Target, a ChrR-like cupin domain-containing protein: MEQLEFHDPTSRADRSWKQTEPGIDEMILNQDPATGRKTLLQRWQPGAANAQRIFVHPYVEEIYIVEGDLTDTRLAQSWQKGAYAYRKPGMEHGPFTSKGGCLMFITCVPVDEKGL

Starting nanobody, numbered sequentially along the chain: QWQLVESGGGLVQAGGSLRLSCTASGRTENPYVFGWYRQTAGNEREWVAYIYRSGLSIYADSVKGRFTISRDNAKNTVYLQMNSLKPEDTAVYYCAAWTKSDLGSSGAEDYASWGQGTPVTVSS

The predicted pose of the binder on its target:
Amino acid sequence: MEQLEFHDPTSRADRSWKQTEPGIDEMILNQDPATGRKTLLQRWQPGAANAQRIFVHPYVEEIYIVEGDLTDTRLAQSWQKGAYAYRKPGMEHGPFTSKGGCLMFITCVPVDEKGL
Amino acid sequence: QWQLVESGGGLVQAGGSLRLSCTASGRTENPYVFGWYRQTAGNEREWVAYIYRSGLSIYADSVKGRFTISRDNAKNTVYLQMNSLKPEDTAVYYCAAWTKSDLGSSGAEDYASWGQGTPVTVSS
């Protein structure tokens, strides 16, 4: 991971928004290839939805909703700016939609083999 | 990307057992994580289990106590021992593999190496 002072995330030329699904893109803010840790922003356009399936992944995920809204269509629950989620590996989640669009701050942390 | 080859699928009676195998090739390092998924016709793939390089394992609730995932790092191979099989376990079983760097926030399955699948049928 790179040590960074406060800055505008979009001011660095080595960062880009990369589409991961229709209407959904991500910008990596920091990462460590040796550990596999990532910190990113995820952006949803108004009306965007991810794939219509249950998601599971083998890493720890933290999510904070910076702006906008997100609806969990499986659980029929909607969340707004300020909401927080912590997902252990194997946690089933999604699919989601966003009526107004959203911006999320996300960390992805692979499980430490020693500290599992 | 690994090349993954599954084997061990077949037809078995309810209450029976099968052992699936998947060998990873094309790279010299072991996968950080192996996974097993399964898919029935008309449905999305369903997660079954993960195993880390250390041998630590996690399971979907539907298979806990009946299935055991294991790996042999010297052979670059993952196994799924399936006991007390039920007709609802009928599916095509897929092996998956990741490096640490393959892990993404919203599309982890898109970054995996996948096998071709091995069909399992559990008759009542």

All structures and binding outcomes here are computed, not measured.

## Trial 1

Problem: Are Y32G and V33T predicted to make this binder stickier?

Solution: No, less sticky in the prediction. In CDR1, Y32 rests against target P110 and hydrogen-bonds to the target V111 backbone, while V33 meets target P58. The variant cannot be placed reliably, but losing a ring and adding polarity plausibly suit these prolines poorly. The starting design remains the baseline.

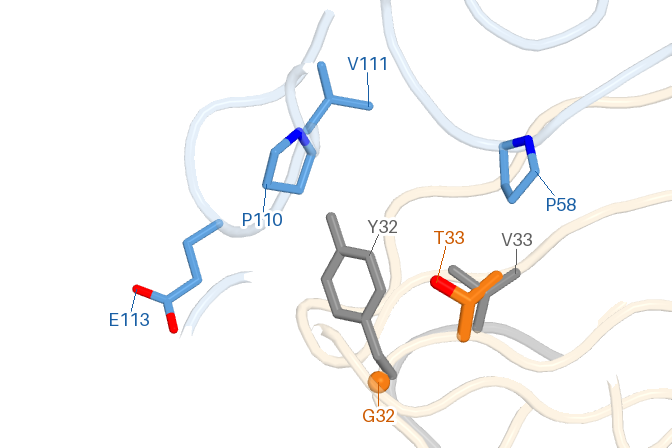
Y32G and V33T near target P58, P110 and V111, with old side chains gray, new ones orange and target residues blue. Throughout, dashed lines are the polar contacts of just the one model drawn; the text follows the consensus of the predictions, so the two can differ.

## Trial 2

Problem: Were the binder to carry Y52F, L103A and S105A, how would it fare?

Solution: Likely on par with the baseline, which stays. F52 trades a hydrogen bond to the target P58 backbone for packing against target P58, P89 and V111. The CDR3 alanines lose backbone hydrogen bonds to target K38 and Y59 and only graze the surface. Gains and losses may cancel.

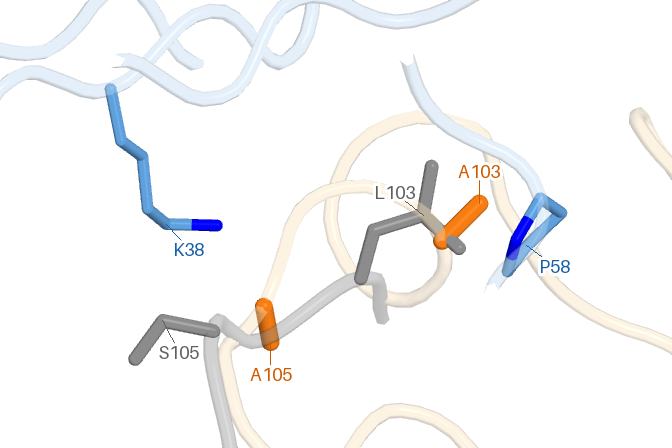
S105A and L103A near target K38 and P58, with the old binder overlaid on the new pose.

## Trial 3

Problem: Do I58S and S105V favour or disfavour binding?

Solution: They disfavour predicted binding. I58 normally contacts target P89, while S105 touches target L40 and bonds through its backbone to target Y59. No dependable pose emerges, so lost hydrophobic contact at 58 and crowding at 105 are only possibilities.

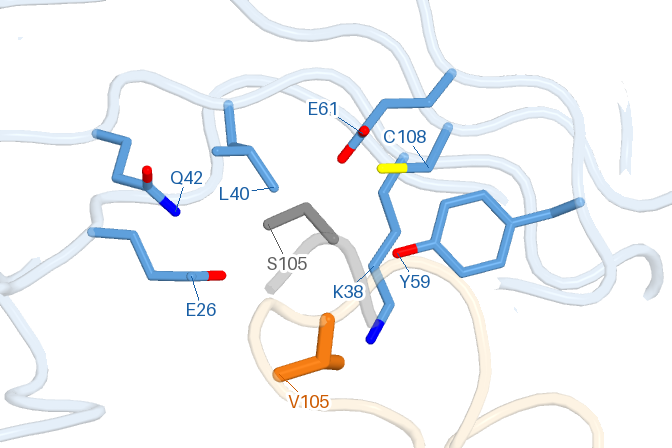
S105V among target E26, L40, Y59 and E61.

## Trial 4

Problem: Do Y50K and G104R reduce affinity?

Solution: Yes, predicted affinity falls sharply. Y50 lies across target V56, H57 and P58, and the G104 backbone bonds to target Y59. The new arrangement is uncertain, but flexible, charged lysine probably replaces a flat ring badly, and arginine may add its own cost.

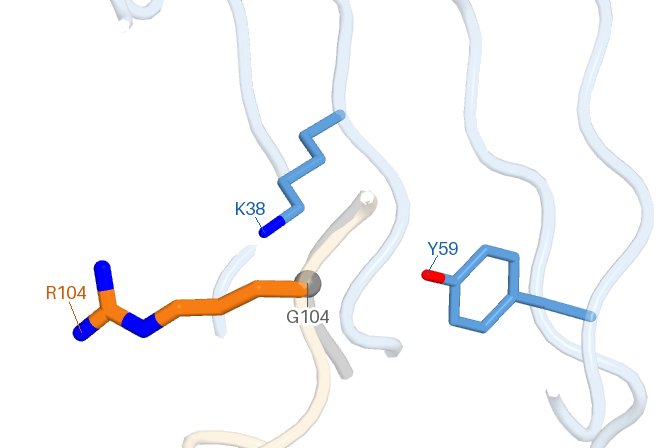
G104R beside target K38 and Y59.

## Trial 5

Problem: If we introduce V33S and S105T, should we expect improvement?

Solution: No, expect a large decline. Serine removes hydrophobic surface beside target P58, and threonine adds a branch where S105 fits against target L40 and Y59. Without a trustworthy pose or separate edits, neither can take the blame alone.

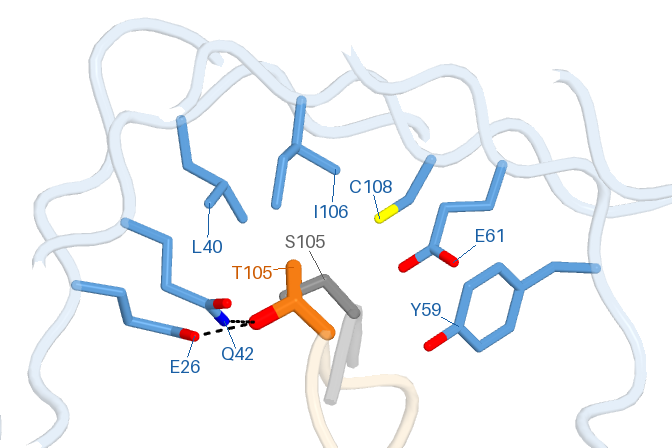
S105T among target L40, Q42, Y59 and E61.

## Trial 6

Problem: Would Y50L and K100T make the binder stickier?

Solution: No, it is predicted to be less sticky. The edits replace the ring over target V56 to P58 and the lysine touching target T35, and the resulting contacts are unresolved. Hydrophobicity alone may be insufficient at binder position 50.

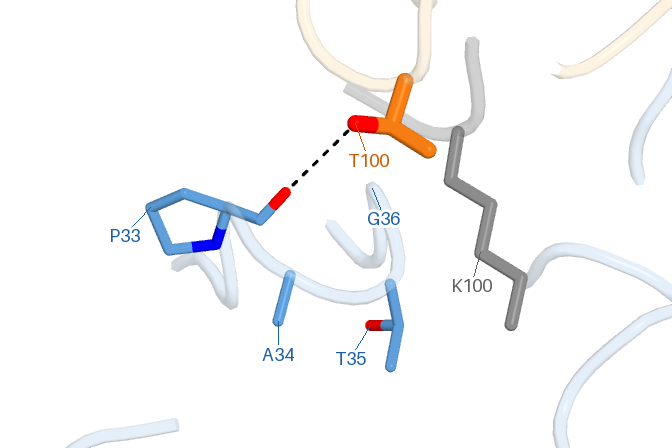
K100T beside target P33 to G36.

## Trial 7

Problem: How would a binder carrying V33S and A108T fare?

Solution: Likely far worse than the baseline. V33 packs against target P58, whereas A108 only brushes target H57 to Y59. No clear binding mode results. Every variant with a polar residue at 33 declines, suggesting that valine matters, although it never changes alone.

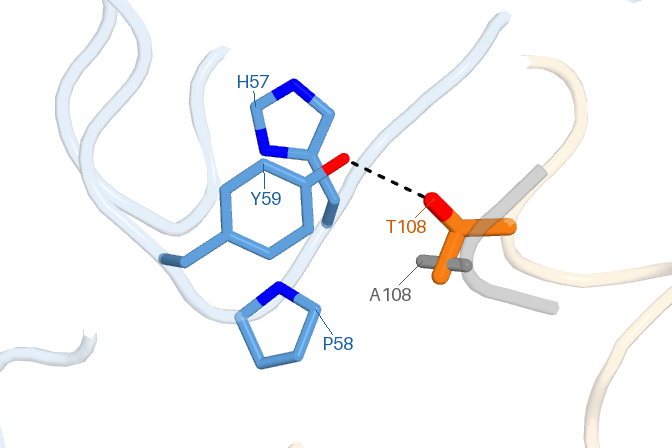
A108T near target H57, P58 and Y59.

## Trial 8

Problem: Do L56V, S101L and G104L favour or disfavour binding?

Solution: They favour predicted binding, and all three enter the baseline. G104 offers only a backbone bond to target Y59, whereas L104 packs against target P33, G36 and R37. Binder S105 switches its backbone bond from target Y59 to K38. Positions 56 and 101 make little contact before or after, so the added surface at 104 is the likeliest explanation, though untested alone.

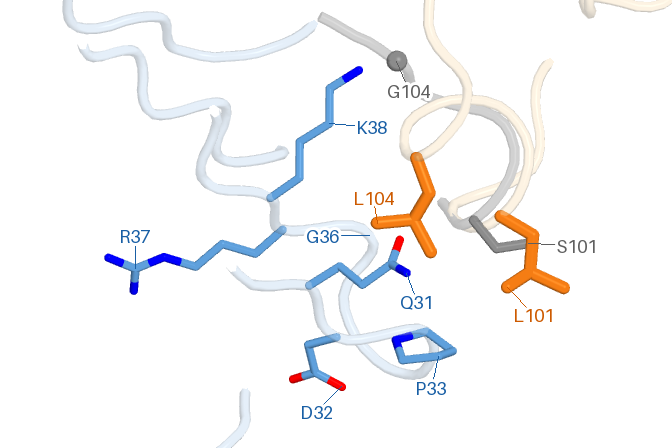
G104L and S101L near target P33, G36, R37 and K38, with the old binder overlaid on the new pose.

## Trial 9

Problem: Do L101Y and S105G reduce affinity?

Solution: Yes, they reduce computed affinity. Y101 meets target P33 more fully than leucine, the backbone bond at 105 returns from target K38 to Y59, and binder L104 loses target G36. Glycine may loosen CDR3, outweighing both the added packing and a new bond from binder Y50 to target V56.

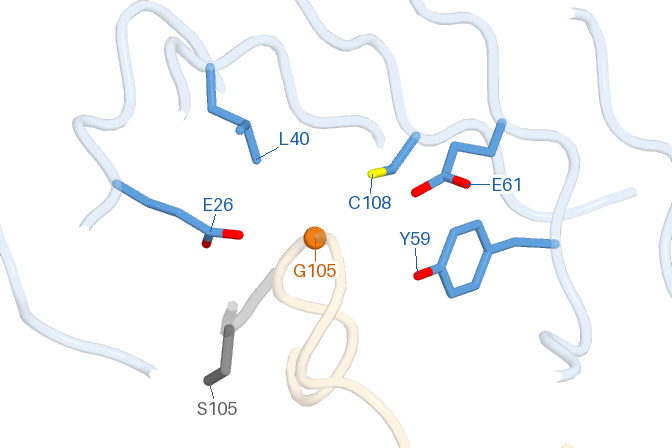
S105G near target L40, Y59 and E61, with the old binder overlaid on the new pose.

## Trial 10

Problem: Should we expect Y50A and S105T to improve the binder?

Solution: No, expect a steep decline. Alanine removes the ring against target H57 and P58, while threonine adds a branch where the binder backbone bonds to target K38. Both could disturb the fit, but the variant's placement is too uncertain to tell.

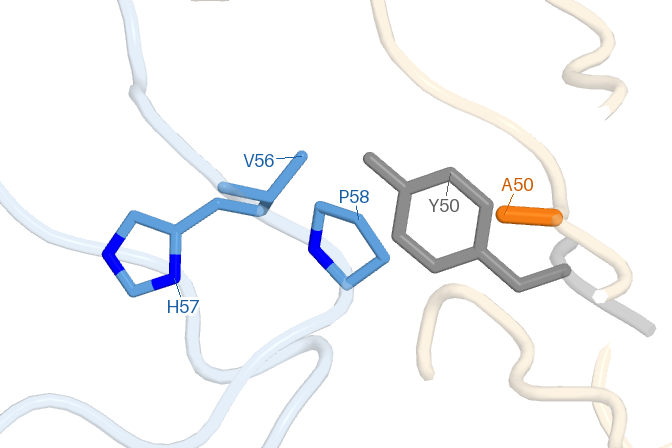
Y50A beside target V56, H57 and P58.

## Trial 11

Problem: Do Y32K and L103A make the binder stickier?

Solution: No, it is modelled as much less sticky. The edits remove the ring against target P110 and the leucine against target P58 and Y59, leaving no convincing pose. L103A is tolerated in trial 2, which points toward Y32K, though the surrounding sequence differs.

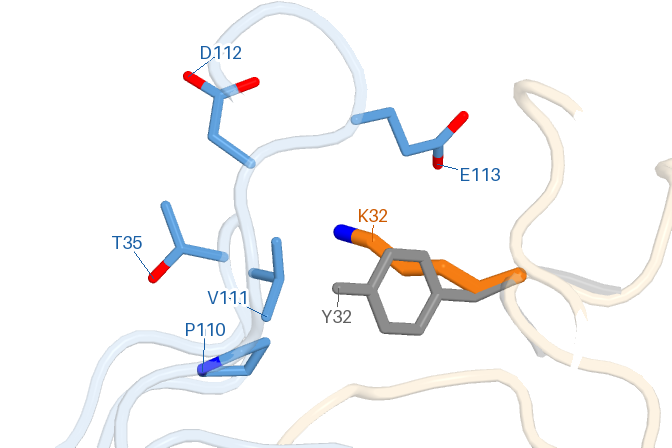
Y32K near target T35, P110 and D112, with the variant overlaid on the earlier pose.

## Trial 12

Problem: Were the binder to carry T99S and A108S, how would it fare?

Solution: Likely better than the baseline, and both edits are kept. Neither position holds a steady target contact before or after, so direct contacts do not explain this. Elsewhere, binder Y32, Y50 and S54 gain hydrogen bonds to target T35, V56 and D112 respectively, while S54 leaves target E113. The loops may settle differently.

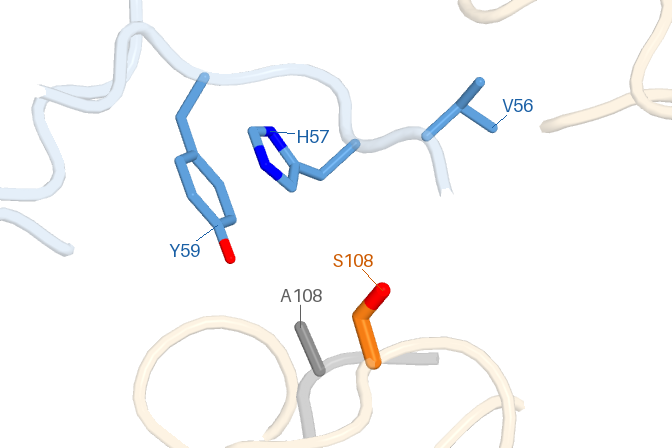
A108S near target V56, H57 and Y59.

## Trial 13

Problem: Do N30S and K100P favour or disfavour binding?

Solution: They favour modelled binding and join the baseline. K100 touches target A34 and bonds to its backbone, whereas P100 nestles against target A34 and T35. Proline may stiffen CDR3 enough to offset binder Y32 losing its bond to target T35 and binder E44 leaving target R53. Position 30 makes no lasting contact but could contribute indirectly.

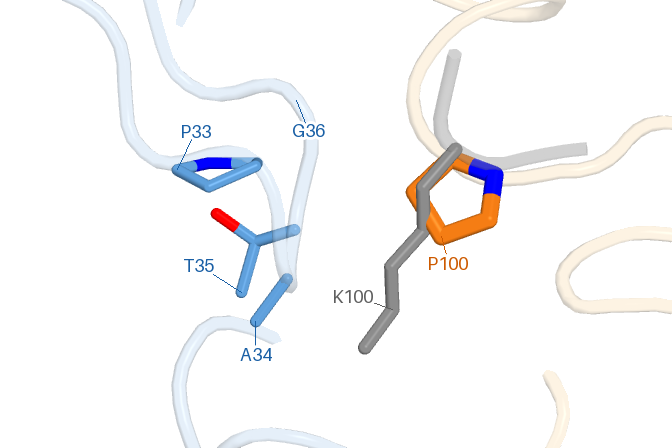
K100P beside target A34 and T35.

## Trial 14

Problem: Do Y50S and V56L reduce affinity?

Solution: Yes, predicted affinity drops greatly. S50 loses tyrosine's bond to the target V56 backbone and its packing against target H57 and P58, and binder L103 also leaves P58. L56 makes fuller contact with target V111, and some contacts form elsewhere, but these apparently cannot replace the ring.

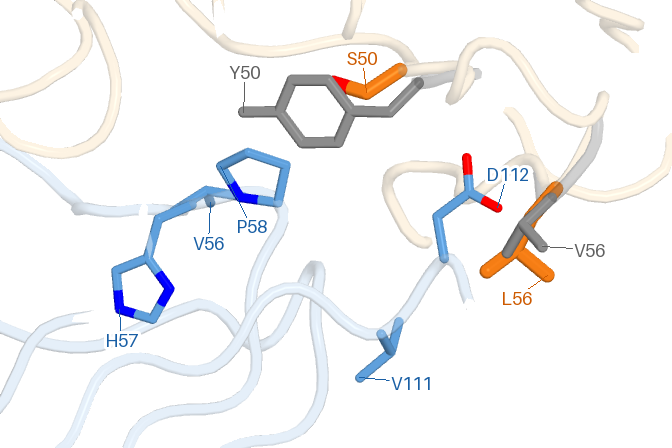
Y50S and V56L near target V56, H57, P58 and V111.

## Trial 15

Problem: If we introduce Y32F and Y52L, should we expect improvement?

Solution: No, expect a large decline. F32 keeps target P110 and adds T35. Y52 bonds to the target P58 and V111 backbones and also touches P110 and D112, whereas L52 retains only V111 packing. Binder S54 and L104 lose hydrogen bonds too. Since F52 is tolerated in trial 2, the ring may matter more than its hydroxyl.

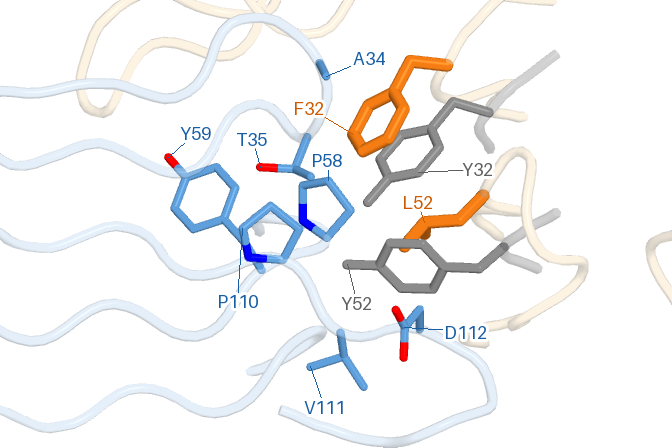
Y52L and Y32F near target T35, P58, P110 and V111.

## Trial 16

Problem: Would Y32R and I58F make the binder stickier?

Solution: No, far less sticky by prediction. R32 keeps target P110, bonds to the T35 backbone and forms a salt bridge with D112. F58 keeps target P89 and adds V111. These gains do not explain the result, but binder P100 loses target A34 and T35, hinting that CDR3 is displaced.

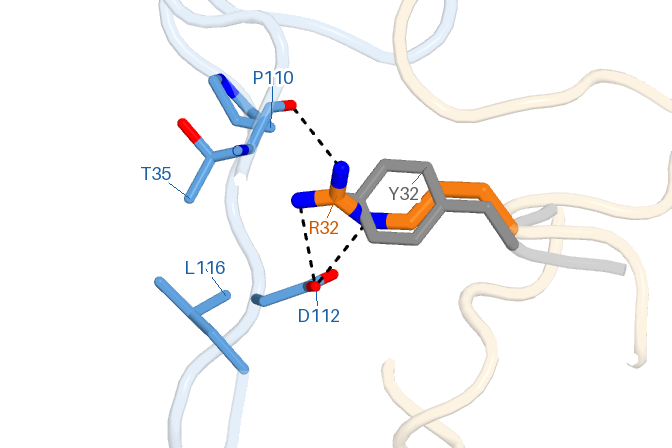
Y32R near target T35, P110 and D112.

## Trial 17

Problem: How would a binder carrying R53Y and L104Q fare?

Solution: Likely on par with the baseline, so neither edit is kept. Either residue at 53 only skims target D112. Q104 exchanges leucine's packing against target G36, K38, Y59 and C108 for hydrogen bonding to K38 and Y59. Binder L103 also gains contacts with those two, which may help compensate.

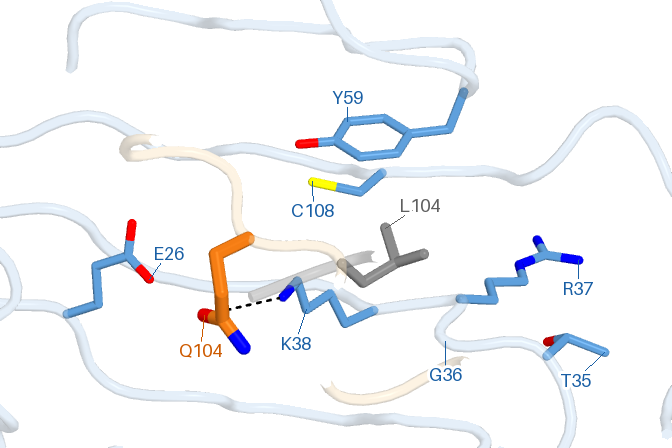
L104Q among target G36, K38, Y59 and C108.

## What the predictions favour

The best design comes from trial 13 and carries N30S, L56V, T99S, K100P, S101L, G104L and A108S. It has a confidently modelled interface and is predicted to bind far better than the start.

Final sequence: QWQLVESGGGLVQAGGSLRLSCTASGRTESPYVFGWYRQTAGNEREWVAYIYRSGVSIYADSVKGRFTISRDNAKNTVYLQMNSLKPEDTAVYYCAAWSPLDLLSSGSEDYASWGQGTPVTVSS

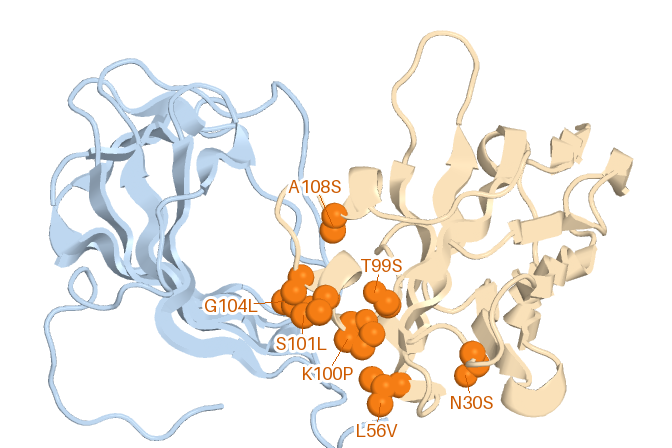
The final complex, with the target pale blue, the binder pale orange and side chains differing from the start as orange spheres.

The predictions favour aromatic rings against the target's prolines: binder Y32 on P110, Y50 on H57 and P58, and Y52 spanning P58 and P110 to D112. Binder W47 and I58 extend this packing to target V56, G90 and P89, while binder S54 and S106 hydrogen-bond to target D112 and E26.

In CDR3, they favour proline at 100 against target A34 and T35, leucine at 104 near target K38 and Y59 (glutamine appears comparable), and small serines at 99, 105 and 108.

They disfavour removing the rings at binder positions 32, 50 or 52, making V33 polar, or putting a branched residue or glycine at 105. Because every trial combines edits, these preferences for individual positions remain inferences.